Variants of a nanobody against a MIP18 family-like domain-containing protein

The target was a MIP18 family-like domain-containing protein: MIEELSEENVRKILSVVKHPAIDRSLLDLGILKKITVEESRVIITLALPFSGIPKQIEDYLAHSVREPIKNLGYEVEVKTTVMNQEELQKFLAMEKEAWGI

The starting nanobody, numbered sequentially along its chain, was: EVQLVESGGRLVRTGGSLRLSCAASGFTFGIGYMGWFRQAPGKEREVVAAIGSRGDFTWHADSVKGRFTISRDNAKNTVYLQMNSLKPEDTAVYYCAAARFGFKDAEGWDYWGQGTQVTVSS

The two are predicted to dock like this:
């Protein structure tokens, strides 16, 4: 692989992963909340704006961030949490801009 | 204003194929989720398939998986449902639907078409 895997390198790799229905990256939307890099393992925390999103969408999001890092030969754990109020407001503003109304 | 207009529903025999089309207008096509629902006589409306804004996310109900395929052509502002290996139990009015952006639950479909009848004869 390239030099060393770091939180910054993982974030850069994942910066191109887009939401399935919003023309914005998961990083920009605040969904990609936290990255922890251990020797052979990467833990990715996704922050969801609502607790009741369809499981099919949740599974798609997890897959979309897991695969690029797994393909580099690392074990990946994906965790989910719910956005706090500040994160939610930023997400809603960006979603509104993407809608264009 | 958002408008969804379905077409292509007709009578077909068991084992046949049919493609439904949904012409969309009144919003930025290529943003949001699109879906197909169906309602058989005396039953509740049920989701059949859904597709994301670029077509890379798709989902199909277990009852139609392997037989039906949702797709979209953003240049034509159109969503399709290709239905193969049709069965009498697929007989229903088929509806196109659209949902706003974000992580709204699947029950938050905001816009609906008028429906197109599909009848599968034995």

All structures and binding outcomes described here were predicted by computation, and none was measured.

The first mutant, W59N in the binder's CDR2, was predicted to destabilize the complex relative to the starting design. It exchanged a large aromatic side chain for a small polar one, but neither version could be placed reliably on the target, so contacts offered no explanation. The starting sequence remained the working design.

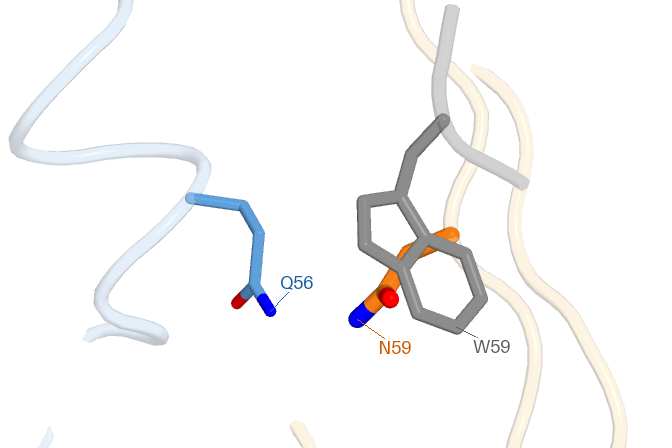
The binder edit W59N is shown near target Q56, with the old side chain in gray, the new one in orange and target residues in blue. In every panel, a dashed line is a polar contact in that particular model; some don't hold up in repeat predictions, and the text doesn't count them.

G32Y, in CDR1, was also predicted to destabilize the complex. Tyrosine added bulk and restricted a backbone that glycine had left flexible, though without a dependable model of the complex neither effect could be blamed.

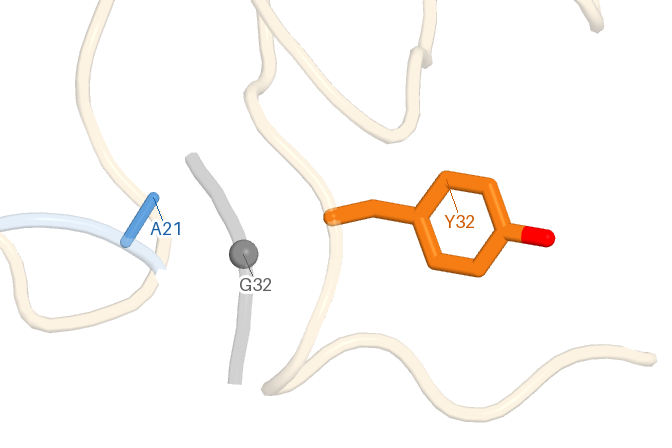
G32Y is shown with target A21.

For G32I + D105E, in CDR1 and CDR3, the prediction was again a less stable complex. The binding geometry remained uncertain, and the branched side chain at position 32 could not be judged apart from the longer acid at 105. Neither edit was kept.

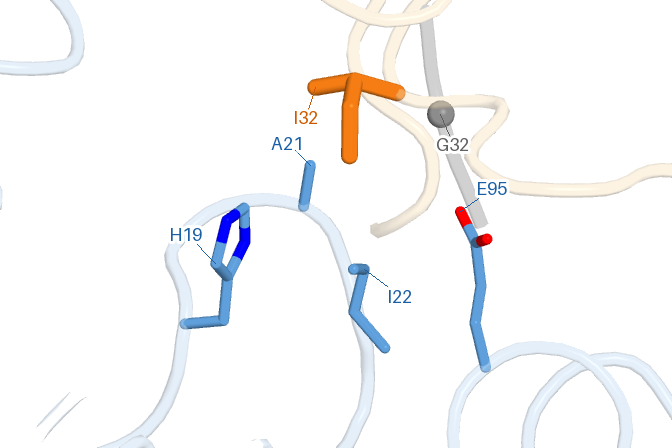
G32I is shown with target H19, A21, I22 and E95, with the old binder laid onto the new pose.

The mutant I31S + G102Y, also in CDR1 and CDR3, was predicted to stabilize the complex and became the working design. The binder now adopted a well-defined position. Its S31 formed a hydrogen bond to the backbone of target A98 and lay against target W99, while its Y102 rested on target P54 and I57. A small hydroxyl side chain suits an exposed backbone group, and an aromatic ring can cover nonpolar surface that glycine cannot reach. Either edit, or both, could have produced the gain.

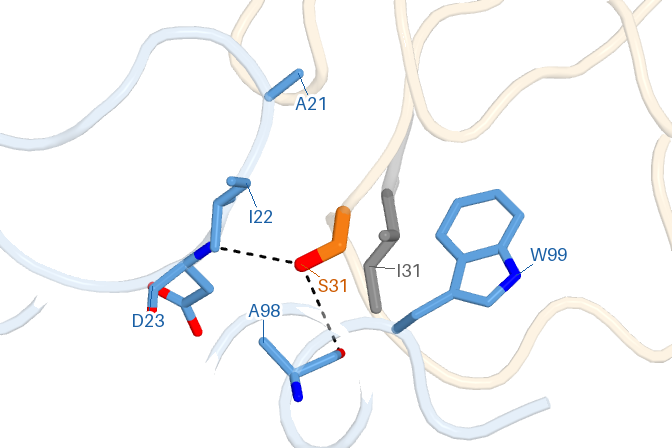
I31S is shown with target A21, I22, D23, A98 and W99.

Y33Q, in CDR1, was predicted to destabilize the complex greatly. In the working design, binder Y33 lay against target A21 and I57; with glutamine there, the binder no longer had a reliable placement. The ring probably supplied a broad nonpolar face that a flexible amide could not replace.

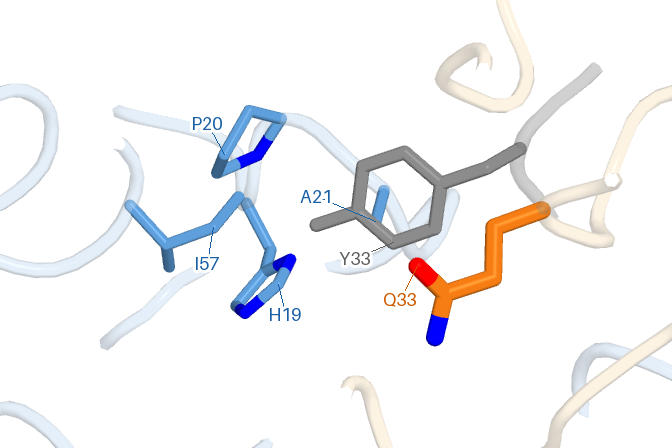
Y33Q is shown with target H19, P20, A21 and I57.

F101R, in CDR3, was predicted to stabilize the complex greatly. The phenylalanine had contacted target F50, F91 and E95. Arginine gave up F91 but stayed against F50 and E95, and it formed a salt bridge with the glutamate. Its long side chain apparently preserved enough packing while offering the acid a complementary charge. R101 was carried forward.

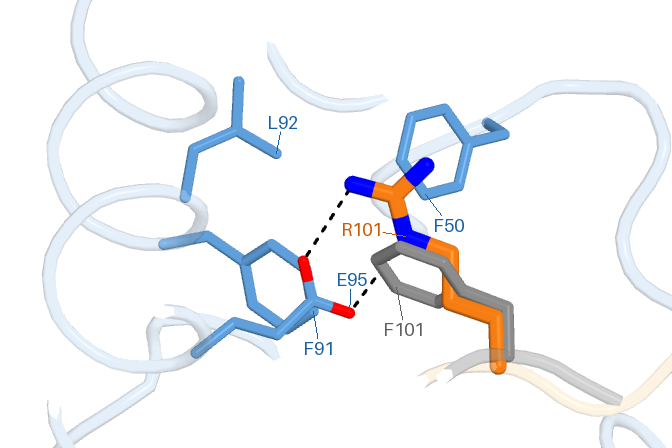
F101R is shown with target F50, F91, L92 and E95.

With S31Y in CDR1, the modelled complex became less stable. Tyrosine still touched target W99, but the hydrogen bond to the backbone of target A98 disappeared. Packing was also lost between binder D56 and target Y60, and between binder R100 and R101 and target E95. These scattered losses suggested that the larger ring had shifted the binder.

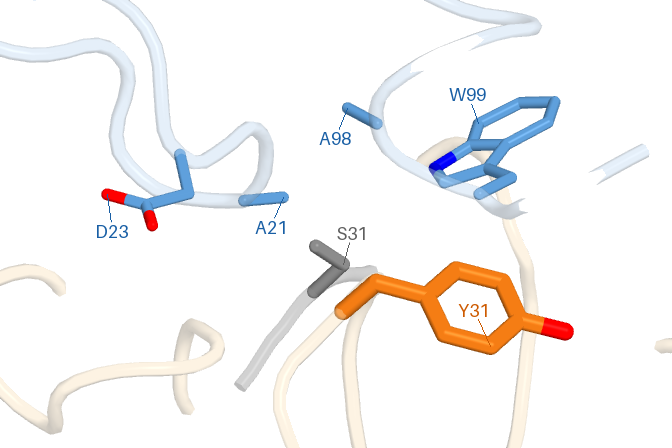
S31Y is shown with target A21, D23, A98 and W99.

The CDR3 edit A99F brought a large predicted destabilization. Alanine and phenylalanine both only grazed target W99, and the mutant even gained a hydrogen bond from binder D56 to target Y60 and packing of binder F103 against target P54. The contacts therefore did not explain the result. One possibility was that the ring crowded the base of the binder's own loop.

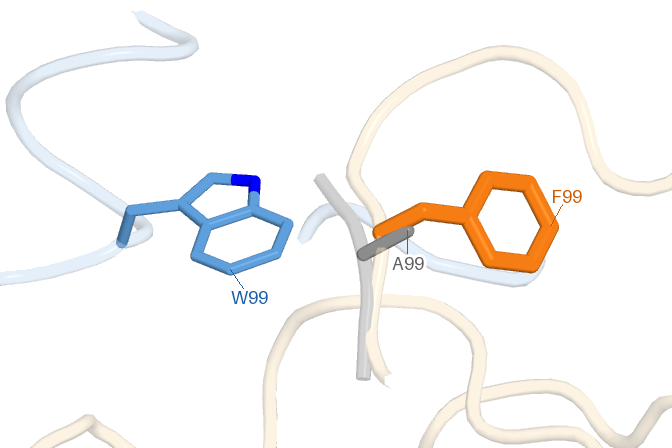
Binder A99F is shown with target W99.

Together, S31I + D56G, in CDR1 and CDR2, were predicted to destabilize the complex severely. Isoleucine retained contact with target W99 but lost the hydrogen bond to target A98, and glycine scarcely reached target Y60, against which the aspartate had rested. Nearby, binder S53 and R54 lost their hydrogen bonds to the backbone of target P20 and H19, respectively, and S53 lost its packing against target A21. Binder R54 gained contact with target P20 and a salt bridge to target D23, evidently too little to compensate. The cost could not be divided between the two edits.

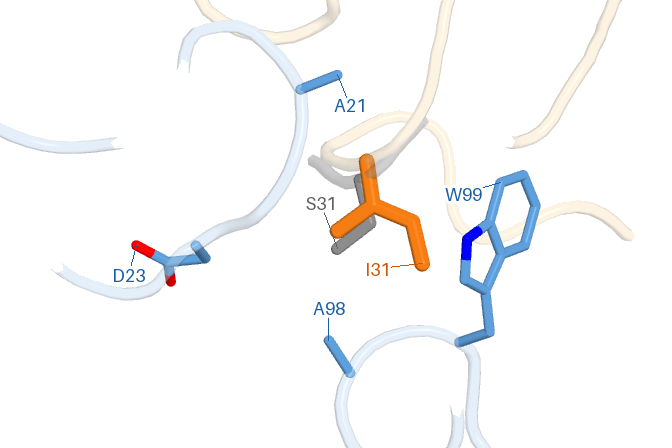
S31I is shown with target A21, D23, A98 and W99.

R101Y, in CDR3, left the predicted complex far less stable. Like arginine, tyrosine lay against target F50 and E95, but it offered E95 a hydrogen bond in place of a salt bridge. Since phenylalanine had also fared much worse than arginine, positive charge seemed to be the property that mattered at this position.

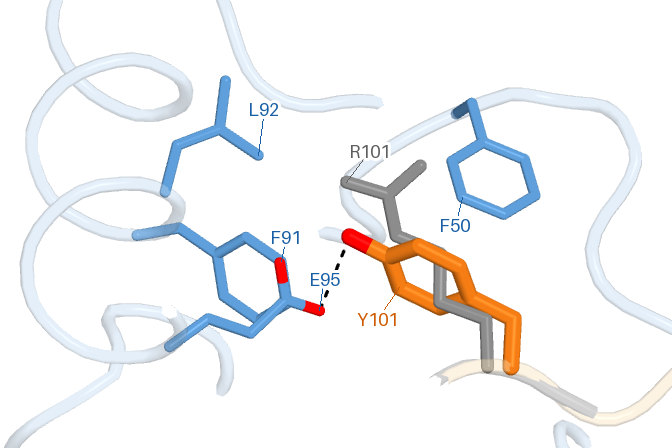
R101Y is shown with target F50, F91, L92 and E95.

At the neighbouring CDR3 position, R100K was predicted to stabilize the complex, and it entered the working design. Both side chains were positively charged and both lay against target E95 and W99, so the contacts gave no clear reason for the gain. The slimmer tip of lysine may simply have fitted this space more easily.

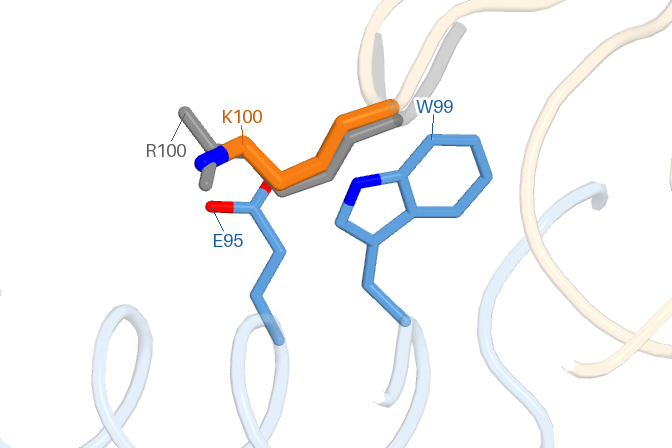
R100K is shown with target E95 and W99.

A99S, in CDR3, left the predicted stability essentially unchanged. Serine, like alanine, made only glancing contact with target W99. The added hydroxyl appeared to be tolerated without contributing anything, and the working design kept alanine.

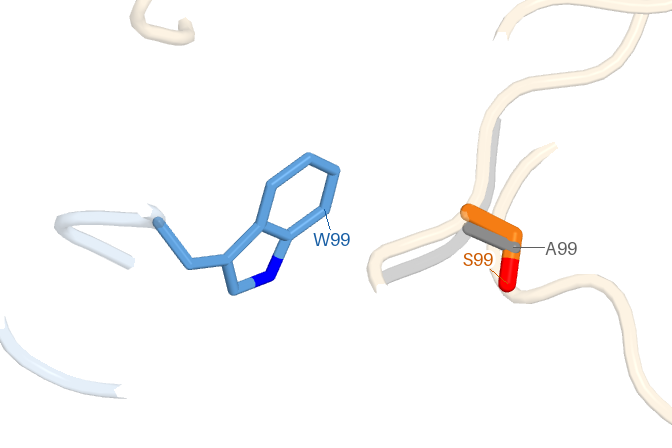
Binder A99S is shown with target W99.

The mutant G52F + K100E, in CDR2 and CDR3, was predicted to destabilize the complex strongly. Binder G52 had just brushed target P20, and binder K100 had rested against target E95 and W99, whereas the mutant could not be positioned with confidence. A phenyl ring may have lacked room beside the target loop, and a glutamate may have been repelled by E95, but neither edit was examined alone.

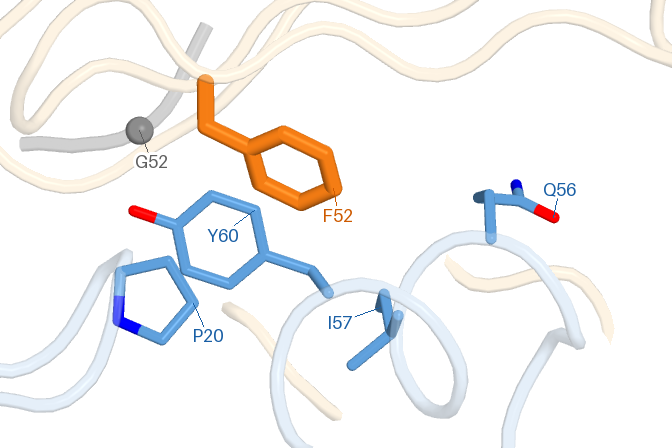
G52F is shown with target P20, Q56, I57 and Y60.

For A99V, in CDR3, a large destabilization was predicted. Contact with target W99 remained marginal and did not account for the loss. Across the series, binder position 99 accepted alanine and serine but not valine or phenylalanine, which pointed to a tight size limit, perhaps set by packing within the nanobody itself.

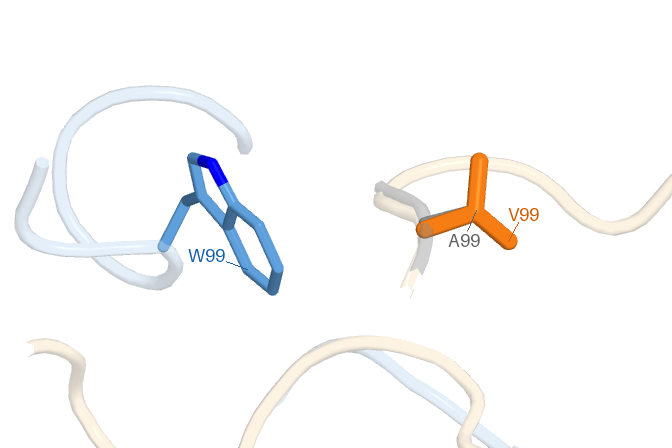
Binder A99V is shown with target W99.

Combining R54I + Y102R, in CDR2 and CDR3, was predicted to destabilize the complex greatly. Binder R54 had lain along target K18 and formed a hydrogen bond to the backbone of target H19, while binder Y102 had covered target P54, Q56 and I57. No trustworthy arrangement emerged for the mutant. Isoleucine lacked the reach and polar tip of arginine, and the other edit brought a charge to a largely nonpolar patch, so either could have been responsible.

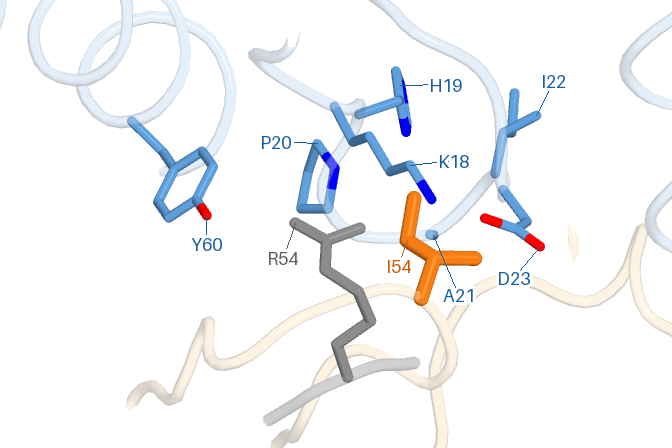
R54I is shown with target K18 through D23 and Y60, with the mutant laid onto the earlier design's pose.

The CDR3 mutant R101W + F103Y gave a much less stable complex in the prediction. Tryptophan spread across target P49, F50, I53, F91 and E95, and binder Y103 settled against target P54, which phenylalanine had hardly reached. However, the salt bridge to target E95 became a hydrogen bond, and binder K100 lost its packing against the same residue. Although the edits were not separated, the result agreed with the other aromatic variants at position 101: wider packing did not appear to make up for the missing charge.

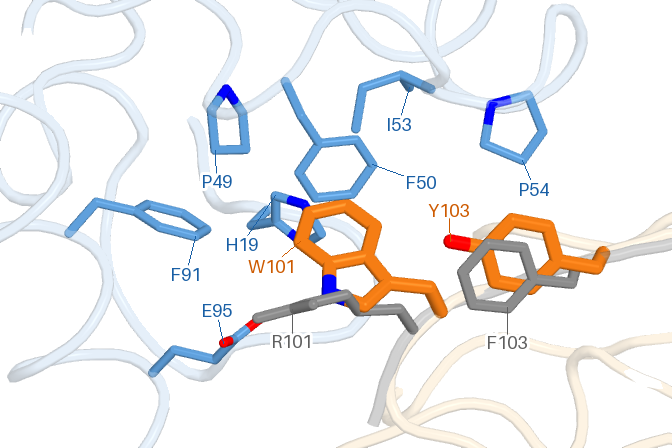
R101W + F103Y is shown with target H19, P49, F50, I53, P54, F91 and E95.

The best design of the series carried I31S + R100K + F101R + G102Y. It was predicted to form a far more stable complex than the starting nanobody, and its interface was modelled with confidence.

Its sequence was: EVQLVESGGRLVRTGGSLRLSCAASGFTFGSGYMGWFRQAPGKEREVVAAIGSRGDFTWHADSVKGRFTISRDNAKNTVYLQMNSLKPEDTAVYYCAAAKRYFKDAEGWDYWGQGTQVTVSS

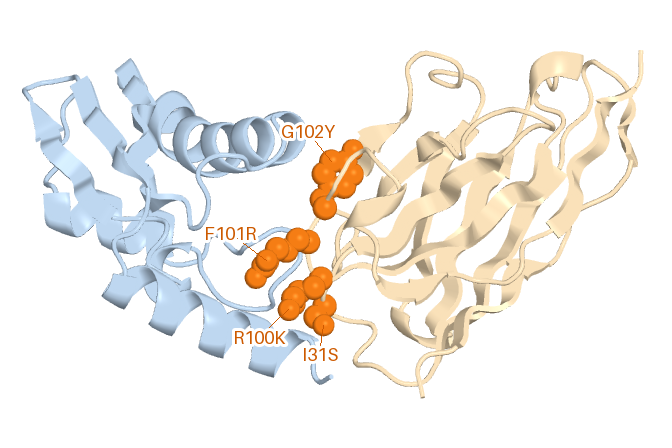
The whole final complex is shown with the target in pale blue, the binder in pale orange and the side chains that differ from the start as orange spheres.

Overall, the predictions favored a binder that met target E95 with positive charge and covered the nearby nonpolar surfaces with aromatic rings. In CDR3, this meant arginine at 101 for the salt bridge, lysine at 100 against target E95 and W99, and tyrosine at 102 over target P54, Q56 and I57, although that tyrosine was never varied alone. In CDR1, they favored serine at 31 to reach the backbone of target A98, and tyrosine at 33 against target P20, A21 and I57. The best model also held the backbone of the target's H19 to A21 loop through hydrogen bonds from binder G32, S53 and R54. Binder D56 and F57 lay against target Y60, and binder F27 and Y111 against target W99 and I101, though these three rings went untested.

The predictions disfavored aromatic replacements for binder R101, bulky residues at 31 and 32, valine or phenylalanine in place of a small residue at 99, and amides in place of Y33 or W59. Paired edits also cautioned, less conclusively, against bulk at 52, an acid at 100, and the loss of R54, D56 or Y102. For this target, matching charge and side-chain size was a better guide to predicted stability than adding contacts.